# Tracing substitutions in a minibinder against a DUF317 protein

The target was a DUF317 domain-containing protein from Actinomycetes.

Target sequence: MVPEFRPSDAWFADWPFDVSTLVRMAATVSAAGDAVPEFLATLTRDESADGVYYRGGYYVEVSGDEPGEQWRIILGSAGEDGFDSVLSAADDLVEALRAAPDDVRLTWQELPATRAPG

Starting binder: QLYVRVMLVKPNIDFKVGDDPPVKVDLYVFELEPGRYVVAALDKDGNSVRPMLVTAKTPEEAAEKFLKAQ

All structures and binding outcomes described here were computed, not measured.

## V38F/S48V

Binder strand residue V38 rested against target L22 and Y59, while loop residue S48 had a backbone hydrogen bond to target D81. Predicted affinity held level, so the starting binder remained the working design. F38 additionally reached target S77 and A78, and V48 met target G57 but lost the hydrogen bond. These changes may have cancelled out.

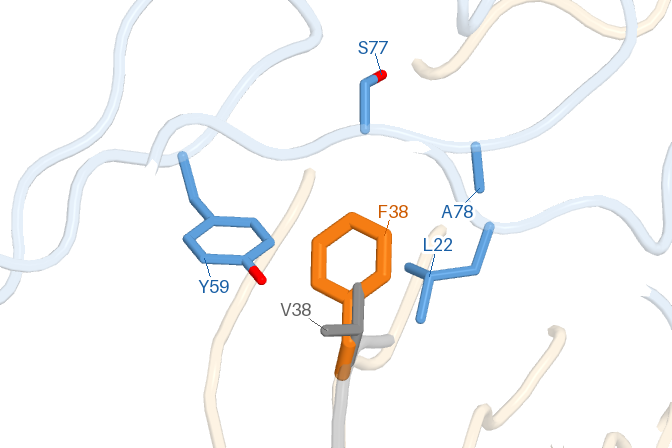
V38F beside target L22, Y59, S77 and A78, with the old side chain gray, the new one orange and target residues blue. Each close-up shows one of several predicted models, with close polar atoms joined by dashes; the text goes by what most predictions agree on, which may be fewer bonds.

## D45P/L53A/A69L

Binder L53 lay on a strand against target V52, Y59 and E61; loop D45 and helix A69 only grazed target E80 and Y54, respectively. The prediction was essentially unchanged, and the variant was set aside. A53 retained only target Y59, P45 stayed peripheral, and L69 reached target D46, perhaps offsetting the lost packing.

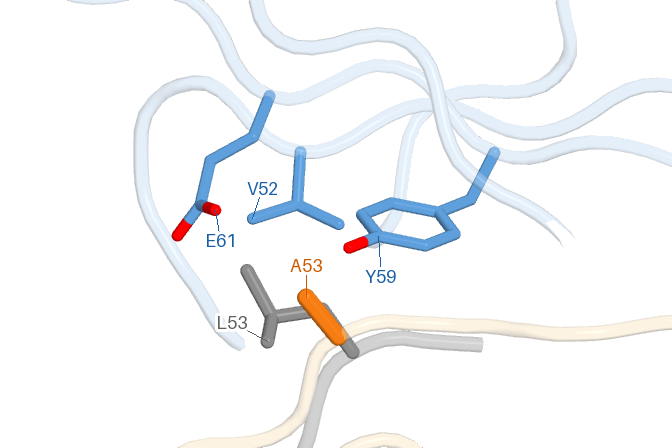
L53A with target V52, Y59 and E61.

## V38R/N47H/S48N

Binder V38 contacted target L22 and Y59, and loop residues N47 and S48 engaged target D81. Predicted affinity fell sharply. No reliable bound arrangement emerged. Placing charged arginine against a largely nonpolar patch was a plausible cause, though the loop substitutions could have contributed.

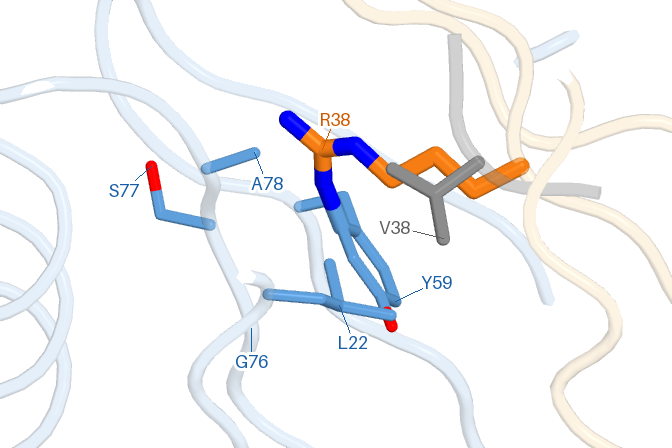
V38R among target L22, Y59, G76, S77 and A78.

## Q1D/F30E

The binder's terminal Q1 brushed target R115, whereas strand residue F30 nestled among target S20, T21, L22 and A78. This variant came out far behind in the prediction and could not be placed with confidence. F30E was the likelier culprit, since burying a carboxylate in place of an aromatic ring means stripping away tightly held water.

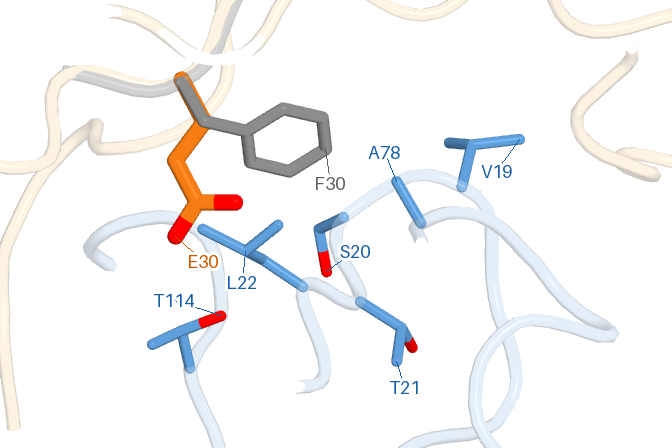
F30E, overlaid on the earlier pose, near target S20, T21, L22 and A78.

## L42I/N47D

Binder strand residue L42 touched target V19 and G79, and N47 sat against target D81. The variant drew level in the prediction and was not kept. I42 held V19 but lost G79, while D47 put a negative charge beside D81. Water around the loop may have softened that repulsion.

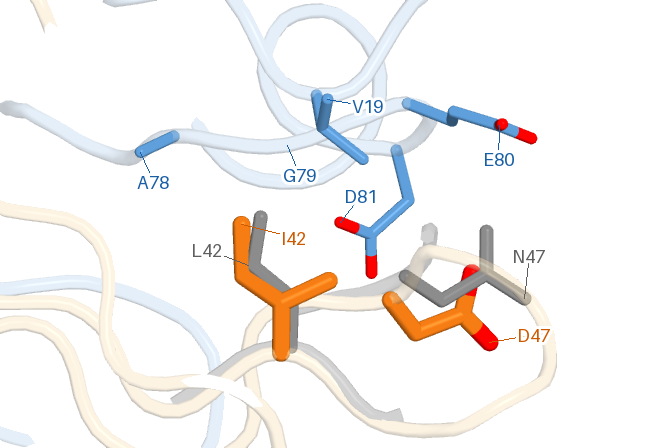
L42I/N47D with target V19, G79 and D81.

## R50P/L53F

On the binder's fourth strand, R50 leaned on target Y54, and L53 on target V52, Y59 and E61. Predicted affinity dropped steeply, leaving no dependable model of the complex. Proline, which lacks a backbone NH, might have disturbed the strand at 50, or the rigid ring might have fitted poorly at 53.

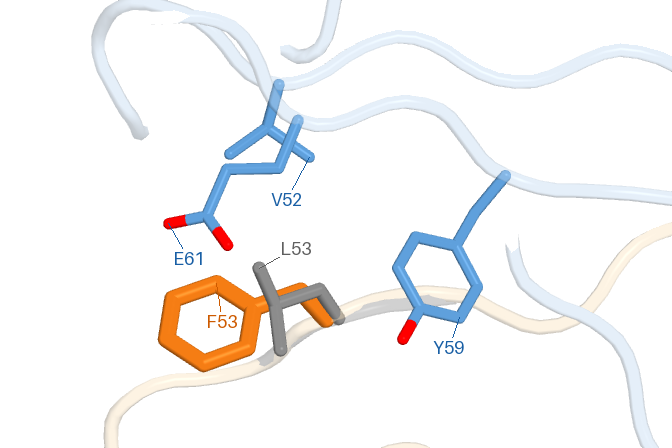
L53F, superimposed on the earlier pose, beside target V52, Y59 and E61.

## L42R/S48P

Binder L42 covered target V19 and G79, and S48 supplied the backbone hydrogen bond to target D81. The pair came out behind in the prediction. Its binding geometry was uncertain, but arginine may have suited the valine neighbor poorly, and proline may have prevented the hydrogen bond.

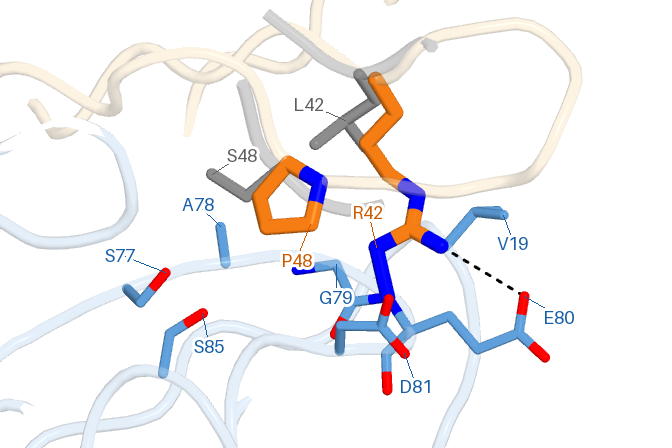
L42R/S48P near target V19, G79 and D81.

## Y3L/R50Y

Near the binder's N-terminus, Y3 touched target R115; R50 lay against target Y54. Predicted affinity stayed about the same, and the starting binder was still the working design. L3 shifted to target P117, while Y50 kept Y54 and added packing and a backbone hydrogen bond with target G56. The extra contacts brought no evident benefit.

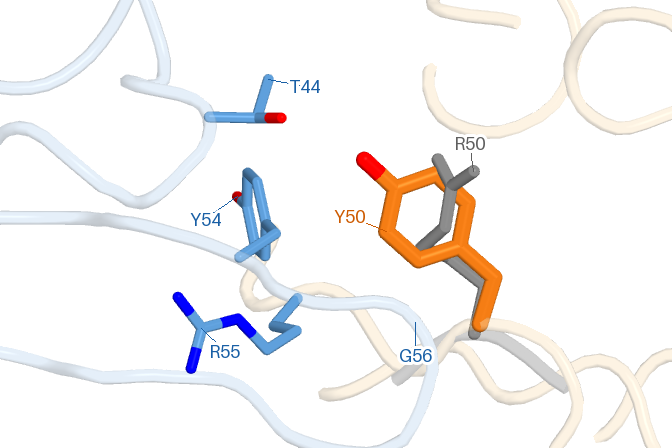
R50Y with target T44, Y54, R55 and G56.

## N47Y/S48I

Both binder loop residues had engaged target D81, N47 through packing and S48 through a backbone hydrogen bond. Predicted affinity rose substantially, and this variant became the working design. Y47 spanned target E80 and D81, while I48 preserved the hydrogen bond and reached target G57 and A78. Isoleucine probably filled space beside these small residues better than serine or the earlier valine, although its contribution could not be separated from tyrosine's.

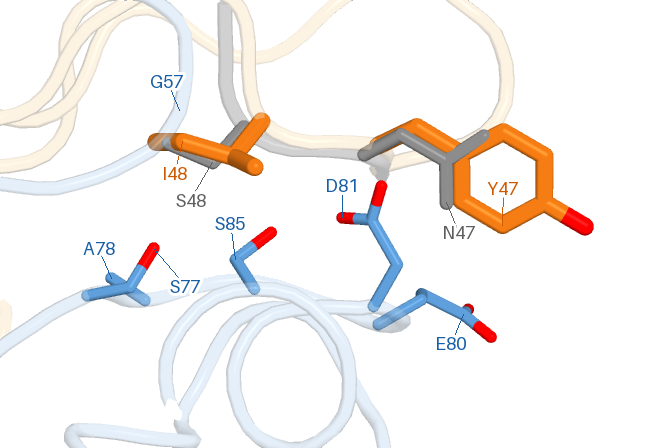
N47Y/S48I with target G57, A78, E80 and D81.

## L42I/P51E

Binder L42 met target V19 and G79, and strand residue P51 sat among target G57, Y58, Y59 and S77. The variant finished far behind the working design in the prediction, without a trustworthy bound structure. Because L42I had been tolerated earlier, suspicion fell on glutamate, whose charge probably suited this tyrosine-lined site badly.

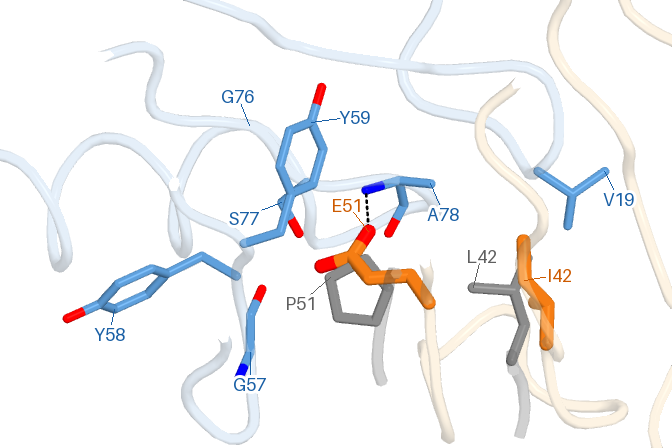
L42I/P51E near target V19, G57, Y58, Y59 and S77.

## V4I/I48S

Binder loop residue V4 touched target L22 and T114 and shared a backbone hydrogen bond with target R115; I48 covered target G57 and A78. Predicted affinity fell. I4 kept its packing but lost that bond, while S48 still bonded to target D81 but left G57 and A78. This was consistent with useful nonpolar bulk at 48, though either loss could have mattered.

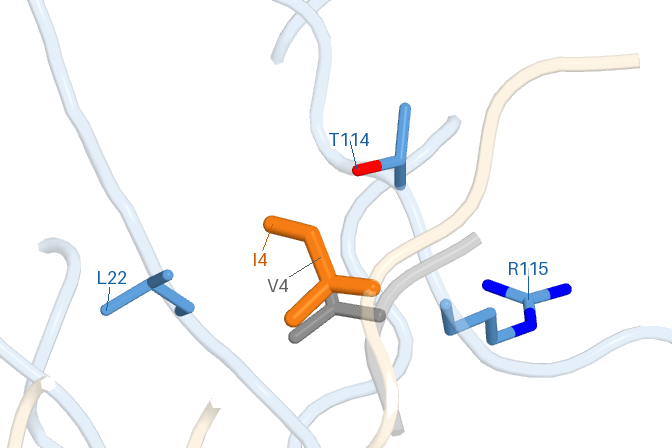
V4I beside target L22, T114 and R115.

## L32Y/G46R/L53Y

Binder strand residue L32 contacted target L22 and R24, loop G46 bonded backbone to backbone with target E80, and L53 met target V52, Y59 and E61. The prediction put this variant far behind and offered no convincing placement. The tyrosines may have crowded their sites, echoing the variant with F53, or the loop may have needed glycine's flexibility.

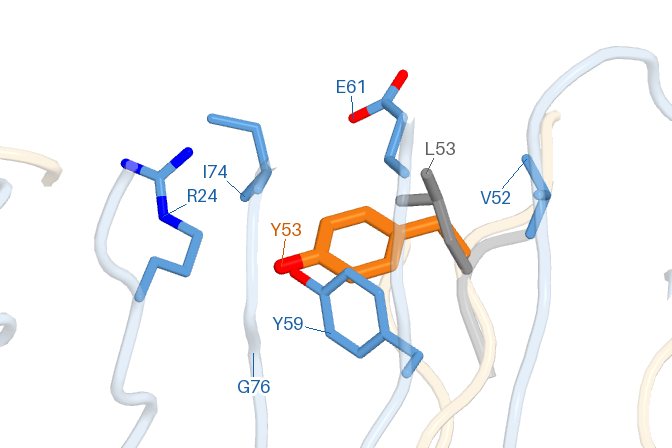
L53Y, laid onto the earlier pose, near target V52, Y59 and E61.

## Y3G/Y47K

Binder Y3 lay along target R115, A116 and P117, and Y47 against target E80 and D81. The variant came out ahead in the prediction and became the working design, with I48 retained. G3 had no stable target contact, the neighboring terminal residues lost contacts too, and K47 touched D81. Lysine plausibly complemented the acidic target loop, and the terminal contacts seemed dispensable, but neither substitution was tested alone.

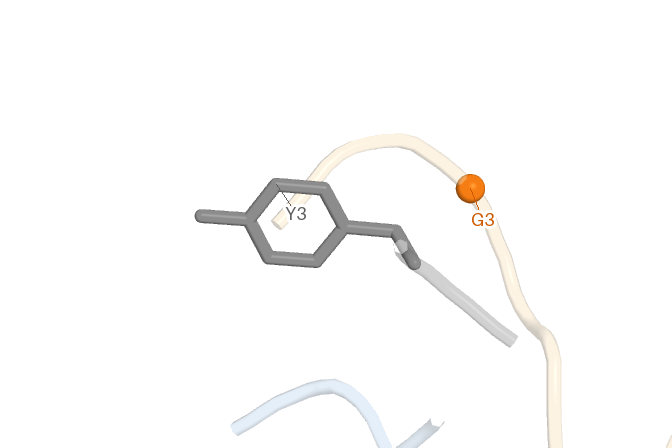
Y3G, with the old binder laid onto the new pose and no target residue near enough to draw.

## G3Y/F30W

Binder G3 had no lasting partner, while F30 occupied the site formed by target S20, T21, L22 and A78. A large fall in predicted affinity followed. Y3 touched target P117; W30 kept L22 and A78 and hydrogen-bonded to the backbone of target V19, but left S20 and T21. Binder L42, G46 and K47 also lost contacts along target G79 to D81, suggesting that this combination seated the binder less well.

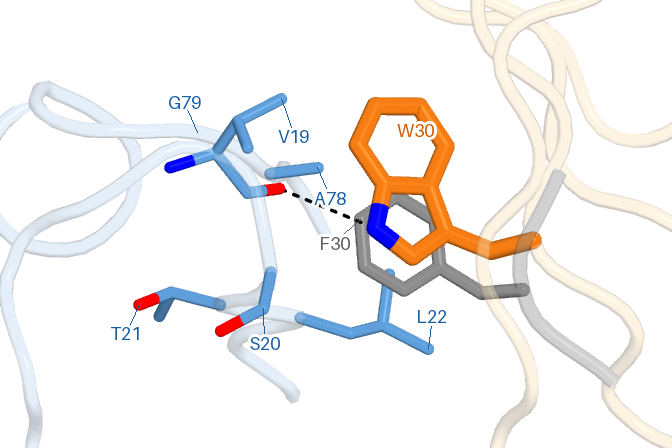
F30W among target V19, S20, T21, L22, A78 and G79.

## Q1H/Y28Q/F30Q

Binder Q1 lacked a stable contact, strand residue Y28 covered target V19, and F30 met target S20 through L22 and A78. This variant came out well behind in the prediction. H1 and Q28 only skimmed the target. Q30 hydrogen-bonded to the S20 backbone but lost T21 and A78, so a new polar bond apparently could not replace the aromatic packing.

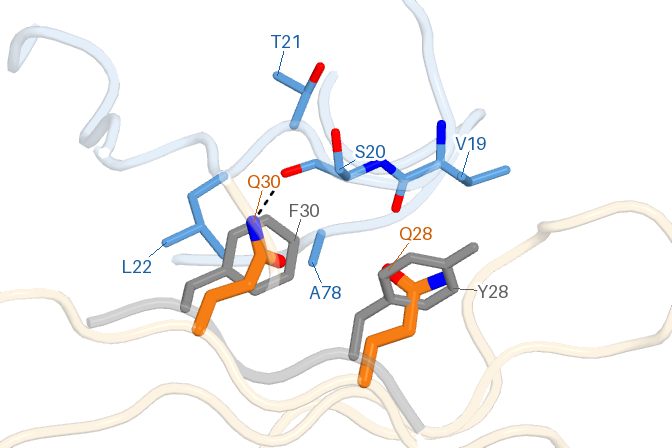
Y28Q/F30Q with target V19, S20, T21, L22 and A78.

## R5A/R36L/K47R

Binder R5 lightly touched target T114, R115 and P117, strand residue R36 formed a salt bridge with target E61, and K47 met target D81. Predicted affinity fell heavily, and the complex could not be modelled reliably. Removing the salt bridge seemed the likeliest cause, since R5 was peripheral and K47R preserved the charge.

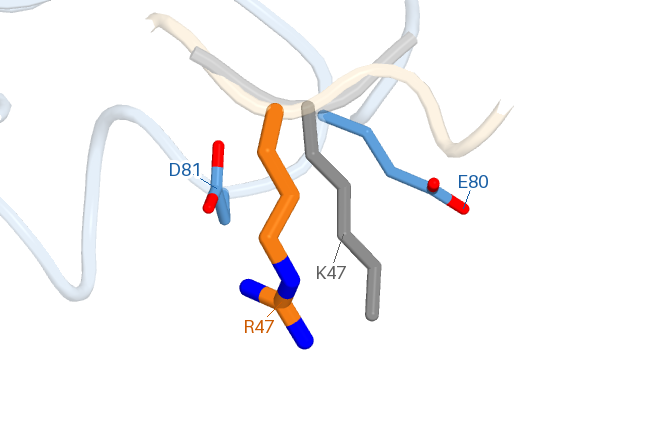
K47R, overlaid on the earlier pose, beside target E80 and D81.

## V6L/V49H/R50T

Binder strand residue V6 contacted target S20 and A116, while V49 and R50 just brushed target G56. The variant trailed far behind in the prediction. L6 made only slight contact, H49 had none that lasted, and T50 met target Y54. The binder loop also lost its backbone hydrogen bonds to target E80 and D81, so the damage may have been partly indirect.

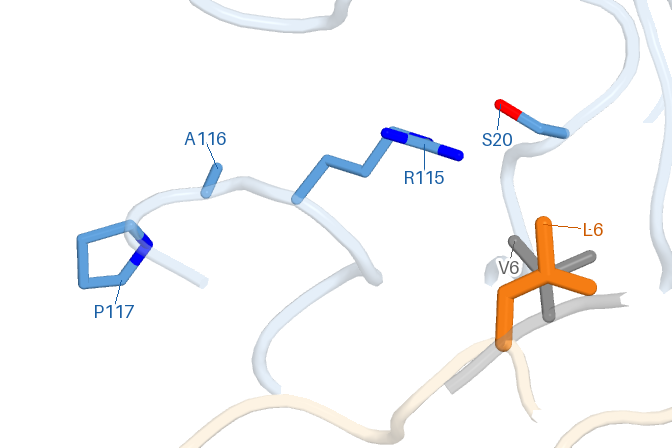
V6L near target S20, R115, A116 and P117.

## G3L/I48T

Binder G3 made no consistent contact, and I48 rested on target G57 and A78. Predicted affinity declined. L3 reached target R115 and the terminus gained other contacts, while T48 kept G57 and the bond to target D81 but lost A78. As with serine, a smaller, polar residue at 48 probably left useful surface uncovered, though L3 could have shared the blame.

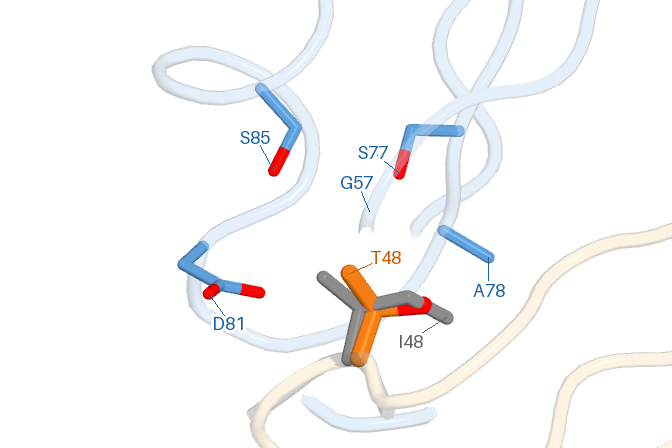
I48T with target G57, A78 and D81.

## F30W/P51V/L53P

Binder F30 sat against target S20, T21, L22 and A78; P51 met target G57, Y58 and Y59; and L53 touched target V52, Y59 and E61. Predicted affinity rose, and all three substitutions entered the working design. W30 kept phenylalanine's partners and added a hydrogen bond to the S20 backbone. V51 contacted target Y58, Y59 and S77, and P53 preserved leucine's contacts. Since F30W had fared poorly alongside G3Y, its fit apparently depended on context, perhaps the altered fourth strand or the retained glycine.

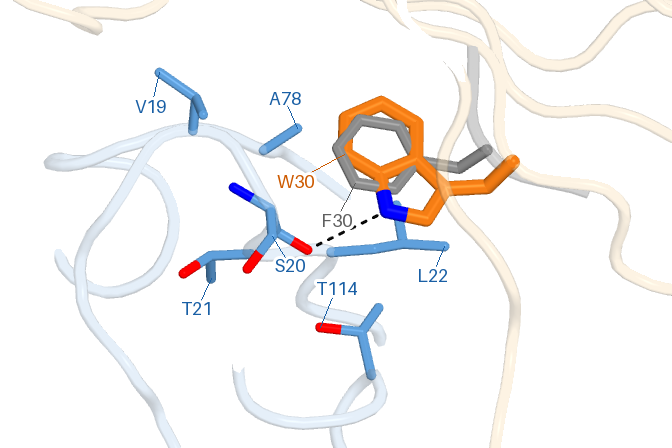
F30W among target V19, S20, T21, L22, A78 and T114.

## What the predictions favored

That last variant was the best overall, far ahead of the starting binder in the prediction and with a confidently modelled interface. It carried Y3G/F30W/N47K/S48I/P51V/L53P.

Final binder: QLGVRVMLVKPNIDFKVGDDPPVKVDLYVWELEPGRYVVAALDKDGKIVRVMPVTAKTPEEAAEKFLKAQ

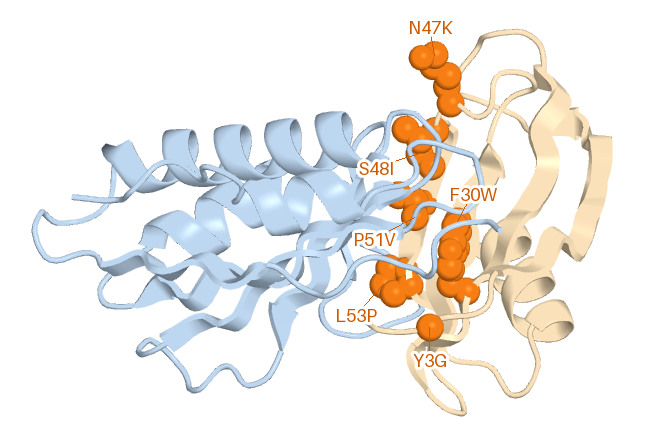
The final complex, with the target pale blue, the binder pale orange and side chains that differ from the start as orange spheres.

The predictions favored a largely nonpolar sheet face on the binder. An aromatic residue at 30 covered target S20 through L22 and A78, supported by Y28 and L42 over target V19 and by V38 over target L22 and Y59. Compact nonpolar residues at 51 and 53 suited the surface around target Y59.

In the binder loop, the predictions preferred isoleucine at 48, reaching target G57 and A78, with the backbone hydrogen bonds from G46 and I48 to target E80 and D81 intact. Positive side chains complemented the acidic spots: in the final model, binder R36 and K47 formed salt bridges with target E61 and E80, respectively. Extra N-terminal contacts offered no consistent advantage.

Predicted affinity fell in variants that put charge at binder positions 30, 38, 42 or 51, glutamines at 28 and 30, aromatic rings at 53, or proline or small polar residues at 48 or 50, and in those that replaced R36 or G46. These were the changes to avoid, with the caution that every substitution was judged in company with others.